# Substitutions in a minibinder against a chalcone isomerase domain-containing protein

The target is a chalcone isomerase domain-containing protein from Pseudomonadaceae.

Target sequence: MKPLALFMTLILALPATASPSSLTLFGEGTASYLLVRVYDARLYAPAQTPVDRLLDQHTPRRLSLEYRVAIDRADIETAAWRTLERQHDSTRLAALRPAIDQLHGAMQSVQPGDRYLLEYQGDGTLELYFNEQPVIRLQNPELAEVYFGIWLGEPPLSPRLRAQLIGRR

Starting binder sequence: NEEMERNRERYRRYLRILFMSGDPDLEKFEDAEAEDLSEEDKEEIRDLIRDVLKANGIEEKDIDAFLEFLIFDQQ

Predicted complex (target, then binder):
């Protein structure tokens, strides 16, 4: 075995780990508010991702939300901020506020059947889609960790939904 | 139909009233599913919703319709 051949093999193996190991359905559930089902959520991630690595800045992931009820954008933002303020201190949130405001500014009010898709590429790229249309793209791995943390962090928006998304029912 | 559209807009307003109320007794049920609640809990939730909506000027007949919507649309 030649040192150069081993080095070349290692390099090629690293890019191959980035090939389309497709994101697979990791878990799915329904978000509710006072017995009203608000949206269906589906989390996609690489199939063998450990749960404690789902928010890792190198872990690609996708969260799809399909709304069952109409909600104003302002109320979506309020629910997000309420959760973020429970999860993080004010200094961290103040540092992220411009990026969070940028993401929220790309959002719209939803009607039943509308879909949001939040996608993190694992390389710092965070994208939001509304009904399959890209509405914003940001290079911010910390925002991707924090914003997916609304559903997957501690304490999450909904502990029941988090359990469903990570496959623990 | 036109009645269903009016109800969707109305119920969106009611959900916002409930969410913005910040009622601590409602907050303990925010994440609940009907399958996980006792009948006593479900009645408590209904009474809490009624109290908040009534305090916000919603008429009893409209509150009653909304509470029935909560039961039938959870399938």
């Amino acid at each position: 075995m030649k040192p150069l051949a081993l080095f070349m093999t290692l390099i090629l193996a690293l890019p191959a780990t980035a090939s389309p190991s497709s994101l697979t359905l990791f878990g799915e559930g329904t978000a509710s508010y006072l017995l009203v089902r608000v949206y269906d959520a589906r989390l996609y991630a690489p199939a063998q991702t450990p749960v404690d690595r789902l928010l890792d800045q190198h872990t690609p992931r996708r969260l799809s939300l399909e709304y069952r009820v109409a909600i104003d954008r302002a109320d979506i933002e309020t629910a997000a901020w309420r959760t973020l303020e429970r999860q993080h201190d004010s200094t961290r949130l103040a540092a992220l506020r411009p990026a969070i405001d940028q993401l929220h500014g790309a959002m719209q009010s939803v009607q039943p059947g509308d879909r949001y898709l939040l996608e993190y590429q694992g390389d710092g790229t965070l994208e939001l889609y509304f009904n399959e249309q890209p509405v914003i793209r940001l290079q911010n791995p910390e925002l991707a960790e924090v914003y997916f943390g609304i559903w997957l962090g501690e304490p999450p928006l909904s502990p029941r939904l988090r359990a469903q998304l990570i496959g623990r029912r | 139909n036109e009645e269903m559209e009016r109800n969707r807009e109305r119920y969106r307003r009611y959900l916002r009233i409930l969410f913005m109320s910040g009622d601590p007794d409602l907050e303990k049920f925010e994440d609940a599913e009907a399958e996980d609640l006792s009948e006593e809990d479900k009645e408590e939730i209904r009474d809490l919703i009624r109290d908040v909506l009534k305090a916000n000027g919603i008429e009893e007949k409209d509150i009653d319709a909304f509470l029935e919507f909560l039961i039938f649309d959870q399938q």

All structures and binding outcomes described here are computed predictions, and none has been measured.

1. The R12W/F19W mutant should bind the target more avidly than the starting design. In the binder's first helix, Trp19 keeps the contacts of Phe19 with target Tyr33, Thr78, Ala79 and Arg82, and its larger ring also reaches Asp75. Trp12 rests on target Val69, giving up the contact with Ala70 and the salt bridge to Asp72 that Arg12 makes. Binder Glu30 also loses its salt bridge to target Arg82. Broader aromatic packing may outweigh these losses, though neither substitution can be credited alone. This candidate becomes the template, the best design so far, on which further substitutions are made.

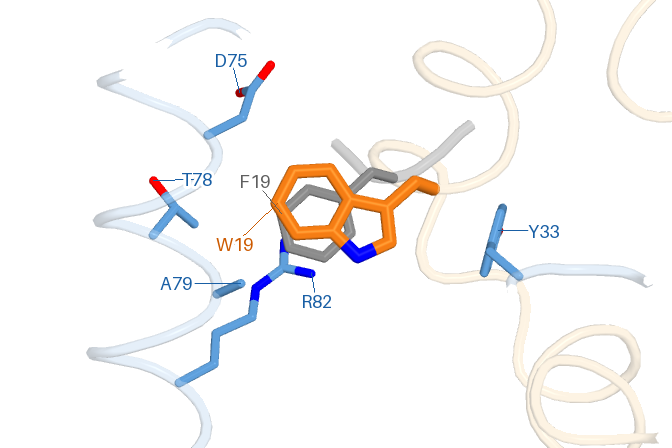
F19W beside target Tyr33, Asp75, Thr78, Ala79 and Arg82, with the old side chain gray, the new one orange and target residues blue. Each close-up shows one of several predicted models, with close polar atoms joined by dashes; the text follows the consensus of the predictions, so the two can differ.

2. D31E with F69L is a probable impairment to binding. Like Asp31, the binder's Glu31 lies against target Ser158 and Arg160, hydrogen-bonding to the serine and to the arginine's backbone. In the fourth helix, Phe69 only grazes target Val36, and Leu69 makes no lasting contact. Such small differences leave the result unexplained, and the template is kept.

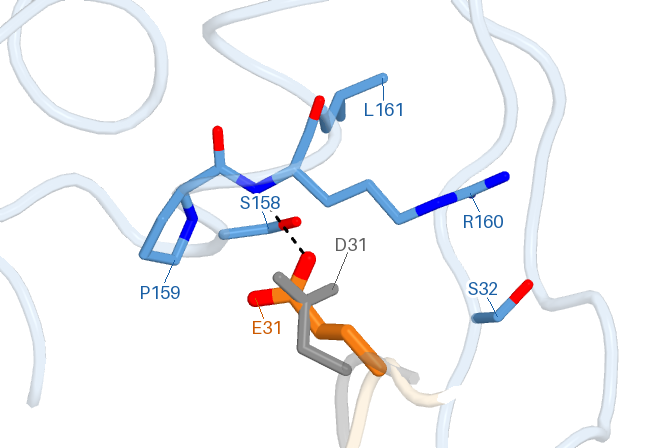
D31E near target Ser32, Ser158, Pro159 and Arg160.

3. R8I is predicted to be affinity-neutral. Neither arginine nor isoleucine at this first-helix position holds a steady contact with the target, which may be why exchanging a charge for a branched hydrocarbon matters little. The template retains Arg8.

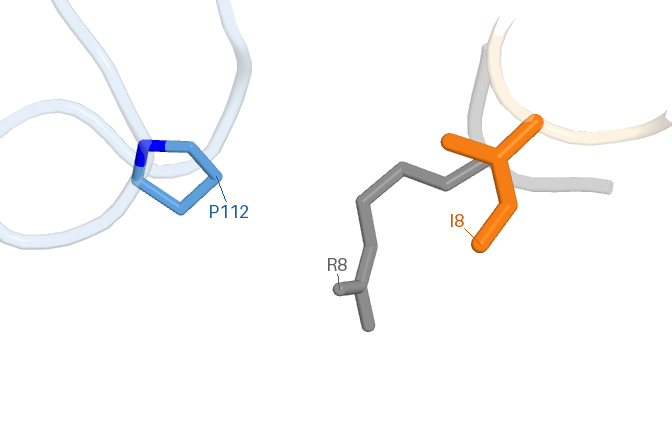
R8I near target Pro112.

4. D31Q is expected to make the binder bind worse. In the binder's loop, Gln31 still touches and hydrogen-bonds to target Ser158, but it loses both the packing against Arg160 and the hydrogen bond to that residue's backbone. A carboxylate probably suits this site, beside a positively charged arginine, better than a neutral amide does. Asp31 stays.

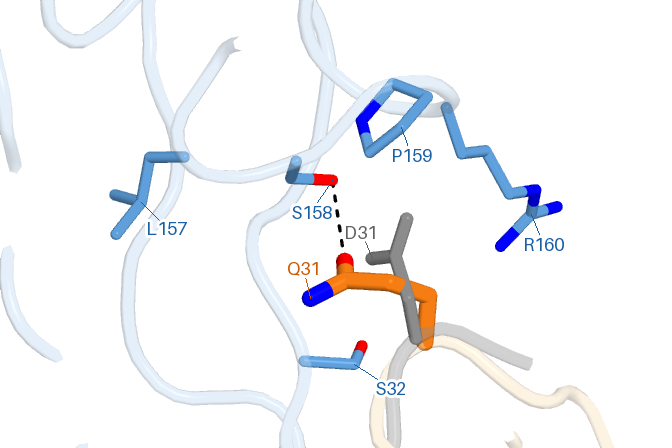
D31Q near target Leu157, Ser158, Pro159 and Arg160.

5. W12K and E30A together strengthen predicted binding. Where Trp12 touches only target Val69, Lys12 lies along Ala70, Ile71 and Asp72 and restores the salt bridge to Asp72. In the loop, Ala30 preserves what Glu30 provides: packing against target Tyr33 and a main-chain hydrogen bond with Leu34. Elsewhere, binder Arg16 pairs with target Asp72, binder Glu27 hydrogen-bonds to target Tyr33, and binder Arg8 meets target Pro112, while binder Leu18 parts from Tyr33. Better charge pairing is a plausible cause, although the two substitutions are not separated. Both enter the template.

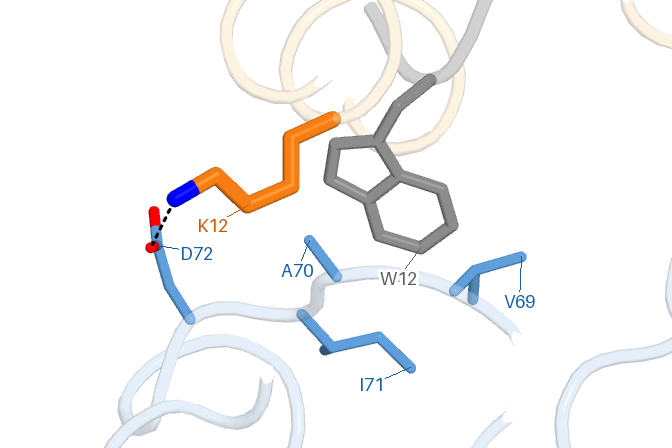
W12K beside target Val69, Ala70, Ile71 and Asp72.

6. The binder with D31E alone is modelled as comparable to the template. Glu31 keeps the hydrogen bonds to target Ser158 and the Arg160 backbone. It lacks the salt bridge and the bond from its own backbone that Asp31 now makes to Arg160, so these appear dispensable. The result casts suspicion on F69L in candidate 2, though the template has since changed. Asp31 is retained.

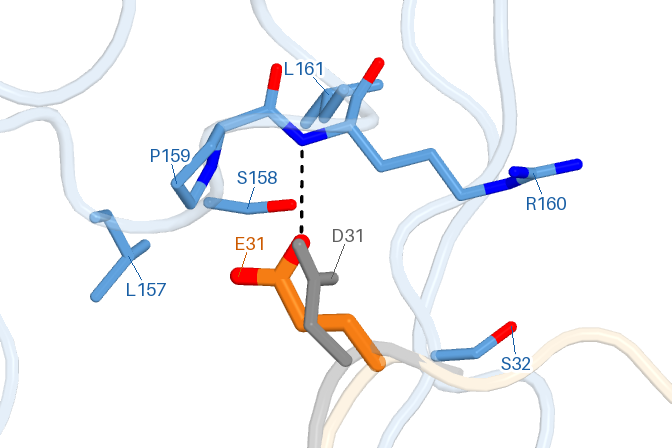
D31E near target Ser32 and the stretch from Leu157 to Leu161.

7. The A32T mutant should bind the target about as well as the template does. In the binder's loop, Ala32 brushes target Ser32 and Leu35, while Thr32 brushes Ser32 and Arg160. Some contacts lapse elsewhere, including that of binder Leu37 with target Leu35, without evident cost. The position seems peripheral, and the substitution is not carried forward.

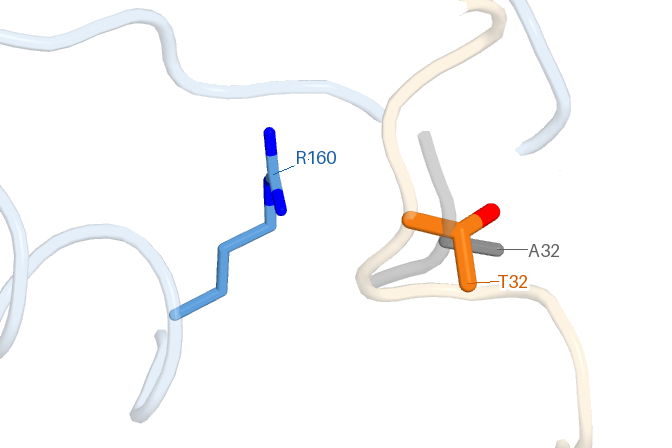
A32T near target Arg160.

8. E27W with D31Y is a probable impairment, and a large one. In the template, Glu27 of the second helix hydrogen-bonds to target Tyr33, and Asp31 engages target Ser158 and Arg160. The candidate cannot be placed reliably on the target, so its contacts are unknown. Bulky aromatic rings may be unable to stand in for these carboxylates, but the blame cannot be divided between them. Neither is kept.

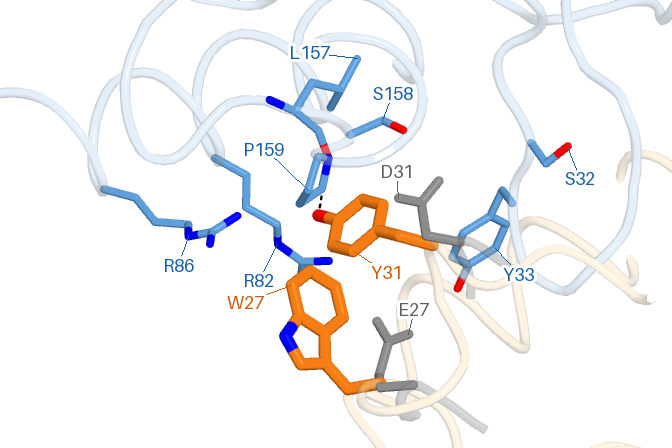
E27W and D31Y with target Tyr33, Arg82, Arg86 and Ser158.

9. A30I is predicted to be strongly affinity-reducing. Binder Ala30 sits against target Tyr33, where the main chains approach closely enough for a hydrogen bond with target Leu34. No dependable bound arrangement emerges for Ile30. Since the longer glutamate also supports this bond, the likely difficulty is isoleucine's branching next to the backbone, which could crowd or distort the loop. Ala30 stays.

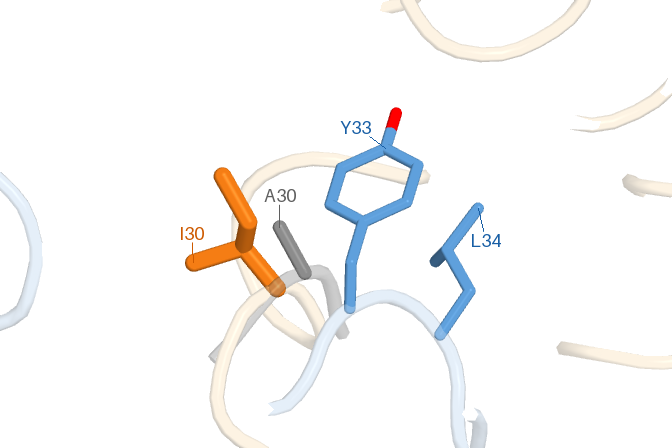
A30I with target Tyr33 and Leu34.

10. R16Q and L26I are expected to make the binder bind worse. From the first helix, Arg16 forms salt bridges with target Asp72 and Asp75 and lies against the latter, whereas Gln16 offers them only hydrogen bonds. In the second helix, Ile26 contacts target Leu34 as Leu26 does. Loss of positive charge at an acidic patch is the more apparent explanation, although it is not tested alone. The template is unchanged.

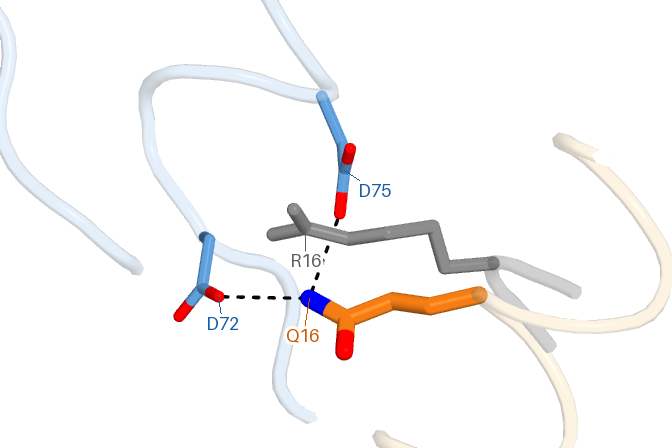
R16Q beside target Asp72 and Asp75.

11. L15M and L70V together strengthen computed binding. In the first helix, Met15 keeps the contact of Leu15 with target Val36 and extends to Tyr33. In the fourth, the smaller Val70 still meets target Val36, as Leu70 does. Methionine's flexible, sulfur-containing chain often fits well against aromatic rings and may do so here, but a contribution from Val70 cannot be excluded. Both join the template.

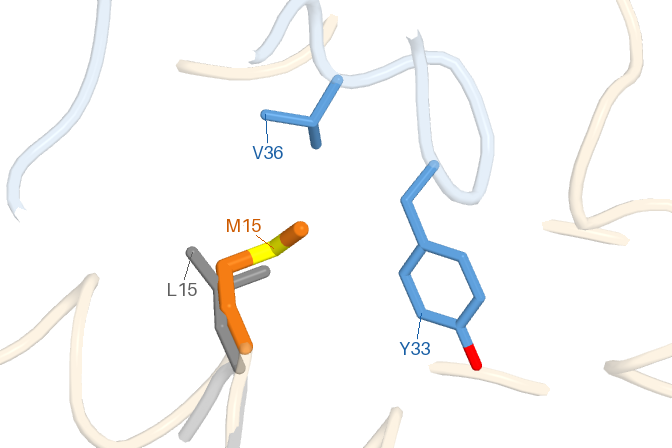
L15M beside target Tyr33 and Val36.

12. With E33K, the candidate is modelled as a weaker binder than the template. Both Glu33 and Lys33 rest against target Arg160 from the binder's loop, so the contacts alone do not account for the difference. Repulsion is a reasonable inference, because the substitution puts a positive charge beside an arginine. Glu33 is kept.

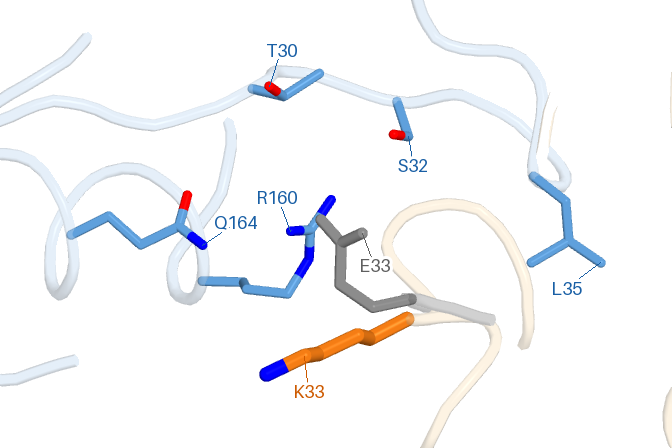
E33K near target Thr30, Ser32, Leu35, Arg160 and Gln164.

13. The F66V mutant should bind the target less avidly than the template. Neither residue at this fourth-helix position touches the target consistently, and a new contact between binder Met20 and target Arg82 does not explain a loss. The large ring of Phe66 may help support the binder's own fold, and it remains in the template.

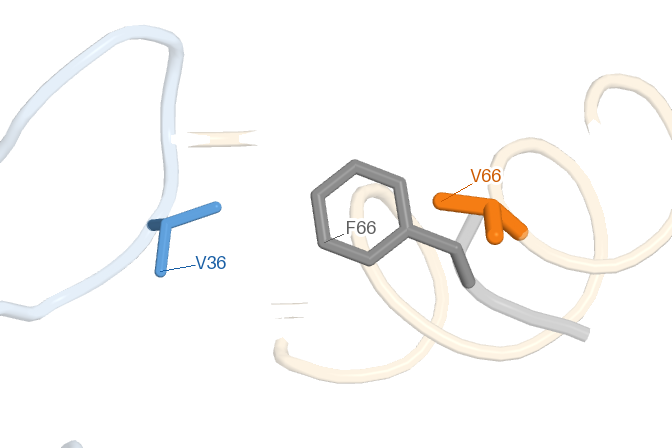
F66V with target Val36.

14. Q74N is a probable improvement in binding. Near the end of the fourth helix, Asn74 packs against target Val36 and Arg37 and hydrogen-bonds to the Arg37 backbone, as Gln74 does, but its own backbone now bonds to target Arg68 instead of Arg37. Binder Lys42 and Ile45 gain contacts with target Leu35 and Leu34, respectively, and binder Gln75 bonds to the Leu35 backbone, while binder Leu37 loses touch with Leu35. The shorter amide may let the helix end settle more favorably. Asn74 enters the template.

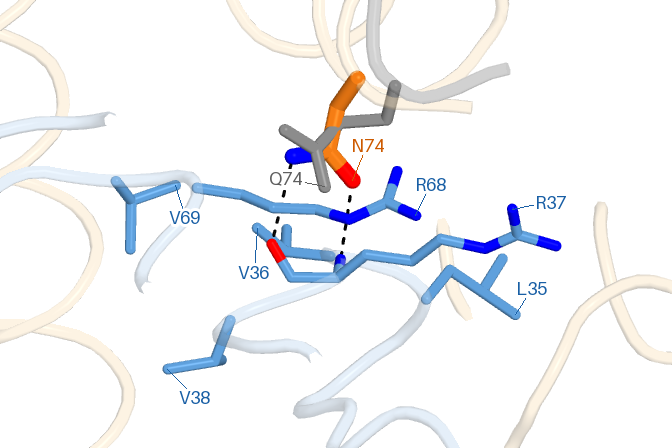
Q74N near target Leu35, Val36, Arg37 and Arg68.

15. F29N with F69D is predicted to be sharply affinity-reducing. In the template, Phe29 of the second helix only skims target Leu34, and Phe69 of the fourth skims target Val69. The candidate has no trustworthy placement on the target. Such light contacts hardly explain so large a loss; replacing aromatic rings with small polar groups may instead disturb the binder's helical packing. Either substitution could be responsible, and both are dropped.

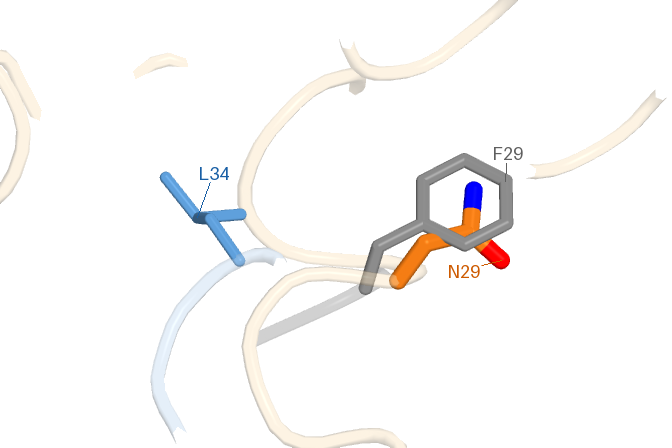
F29N near target Leu34, with the variant laid onto the earlier design's pose.

16. I71F is expected to make the binder bind better. Ile71, in the fourth helix, has no stable contact with the target, whereas Phe71 reaches target Leu35. Binder Ala34 and Leu37 also close on that leucine, while binder Lys42 leaves it and binder Ile45 and Ile49 part from target Leu34. The longer aromatic side chain appears to complete a hydrophobic pocket around Leu35. This candidate becomes the template.

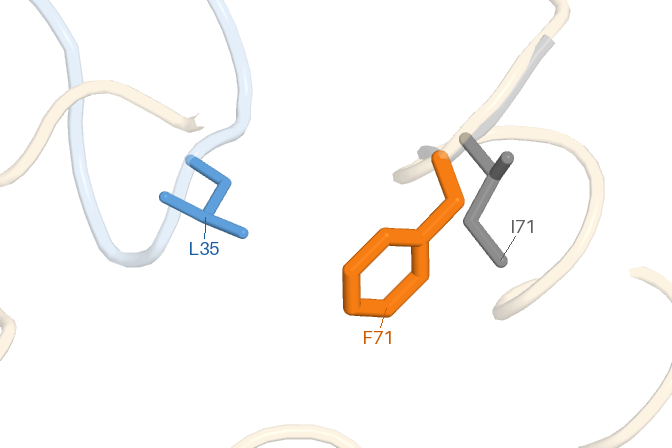
I71F beside target Leu35.

17. N74Q weakens predicted binding. Binder Asn74 lies against target Val36 and Arg37 and bonds to the Arg37 backbone, but the restored Gln74 touches only target Leu35. Binder Glu33 also loses the hydrogen bond to target Ser32 and the salt bridge to Arg37 that it has in this template. As in candidate 14, the shorter amide seems the better fit, and Asn74 stays.

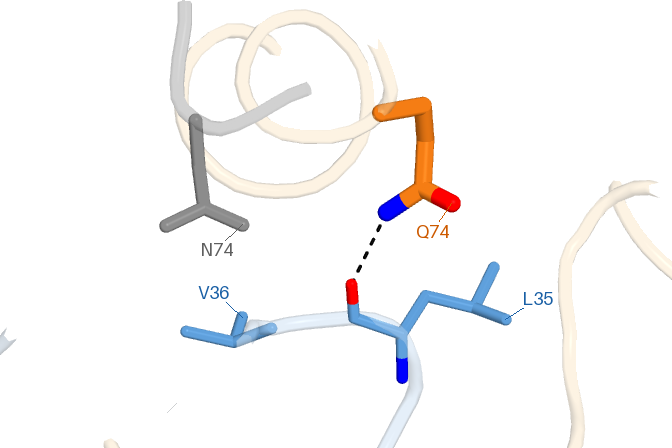
N74Q near target Leu35 and Val36, with the old binder laid onto the new pose.

18. With F71V, the candidate is modelled as a weaker binder than the template. Val71 loses the contact of Phe71 with target Leu35, and the surrounding contacts revert: binder Ala34 and Leu37 release that leucine, binder Lys42 returns to it, and binder Ile45 and Ile49 return to target Leu34. Valine, like isoleucine, is probably too short to span the gap. Phe71 is retained.

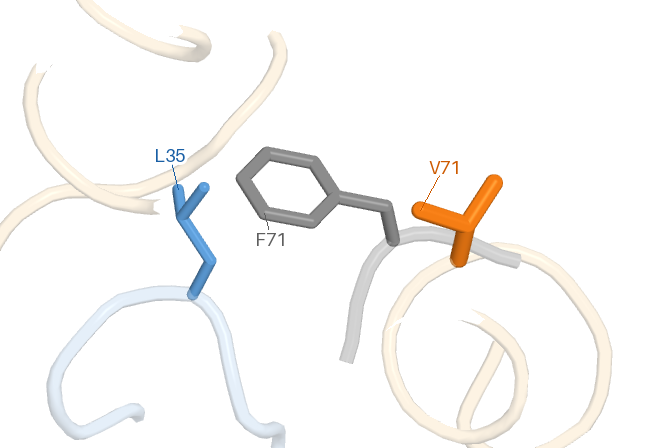
F71V near target Leu35.

The best design overall is candidate 16, which carries R12K, L15M, F19W, E30A, L70V, I71F and Q74N. It is predicted to bind far better than the starting design, and its interface is modelled with confidence.

Final binder sequence: NEEMERNRERYKRYMRILWMSGDPDLEKFADAEAEDLSEEDKEEIRDLIRDVLKANGIEEKDIDAFLEFVFFDNQ

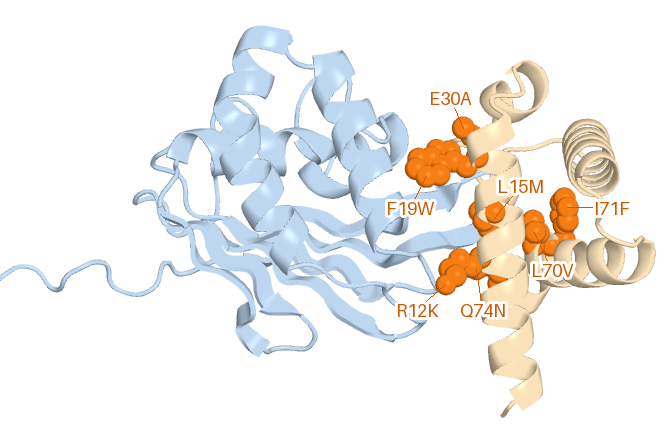
The whole final complex, with the target pale blue, the binder pale orange and side chains that differ from the start as orange spheres.

The predictions favor a binder that surrounds the target's Tyr33 to Val36 segment with hydrophobic side chains. Binder Met15 and Val70 cover target Val36, binder Leu18 and Leu26 meet target Leu34, and binder Ala34, Leu37, Ile45 and Phe71 gather around target Leu35. Position 71 does better with the reach of phenylalanine than with isoleucine or valine. A large aromatic at binder position 19 spans target Tyr33 and the helix from Asp75 to Arg82. Alanine at binder position 30 permits main-chain pairing with target Leu34, and asparagine is preferred to glutamine at position 74, beside target Arg37.

Around this core, the predictions favor complementary charge: basic residues at binder positions 12 and 16 facing target Asp72 and Asp75, and acidic residues at 31 and 33 facing target Ser158, Arg160 and Arg37. They disfavor isoleucine at binder position 30, glutamine at 31, lysine at 33, and aromatic rings placed together at 27 and 31. They also argue for keeping binder Phe66 and, less certainly, Phe29 and Phe69, which scarcely meet the target but may hold the binding surface in shape.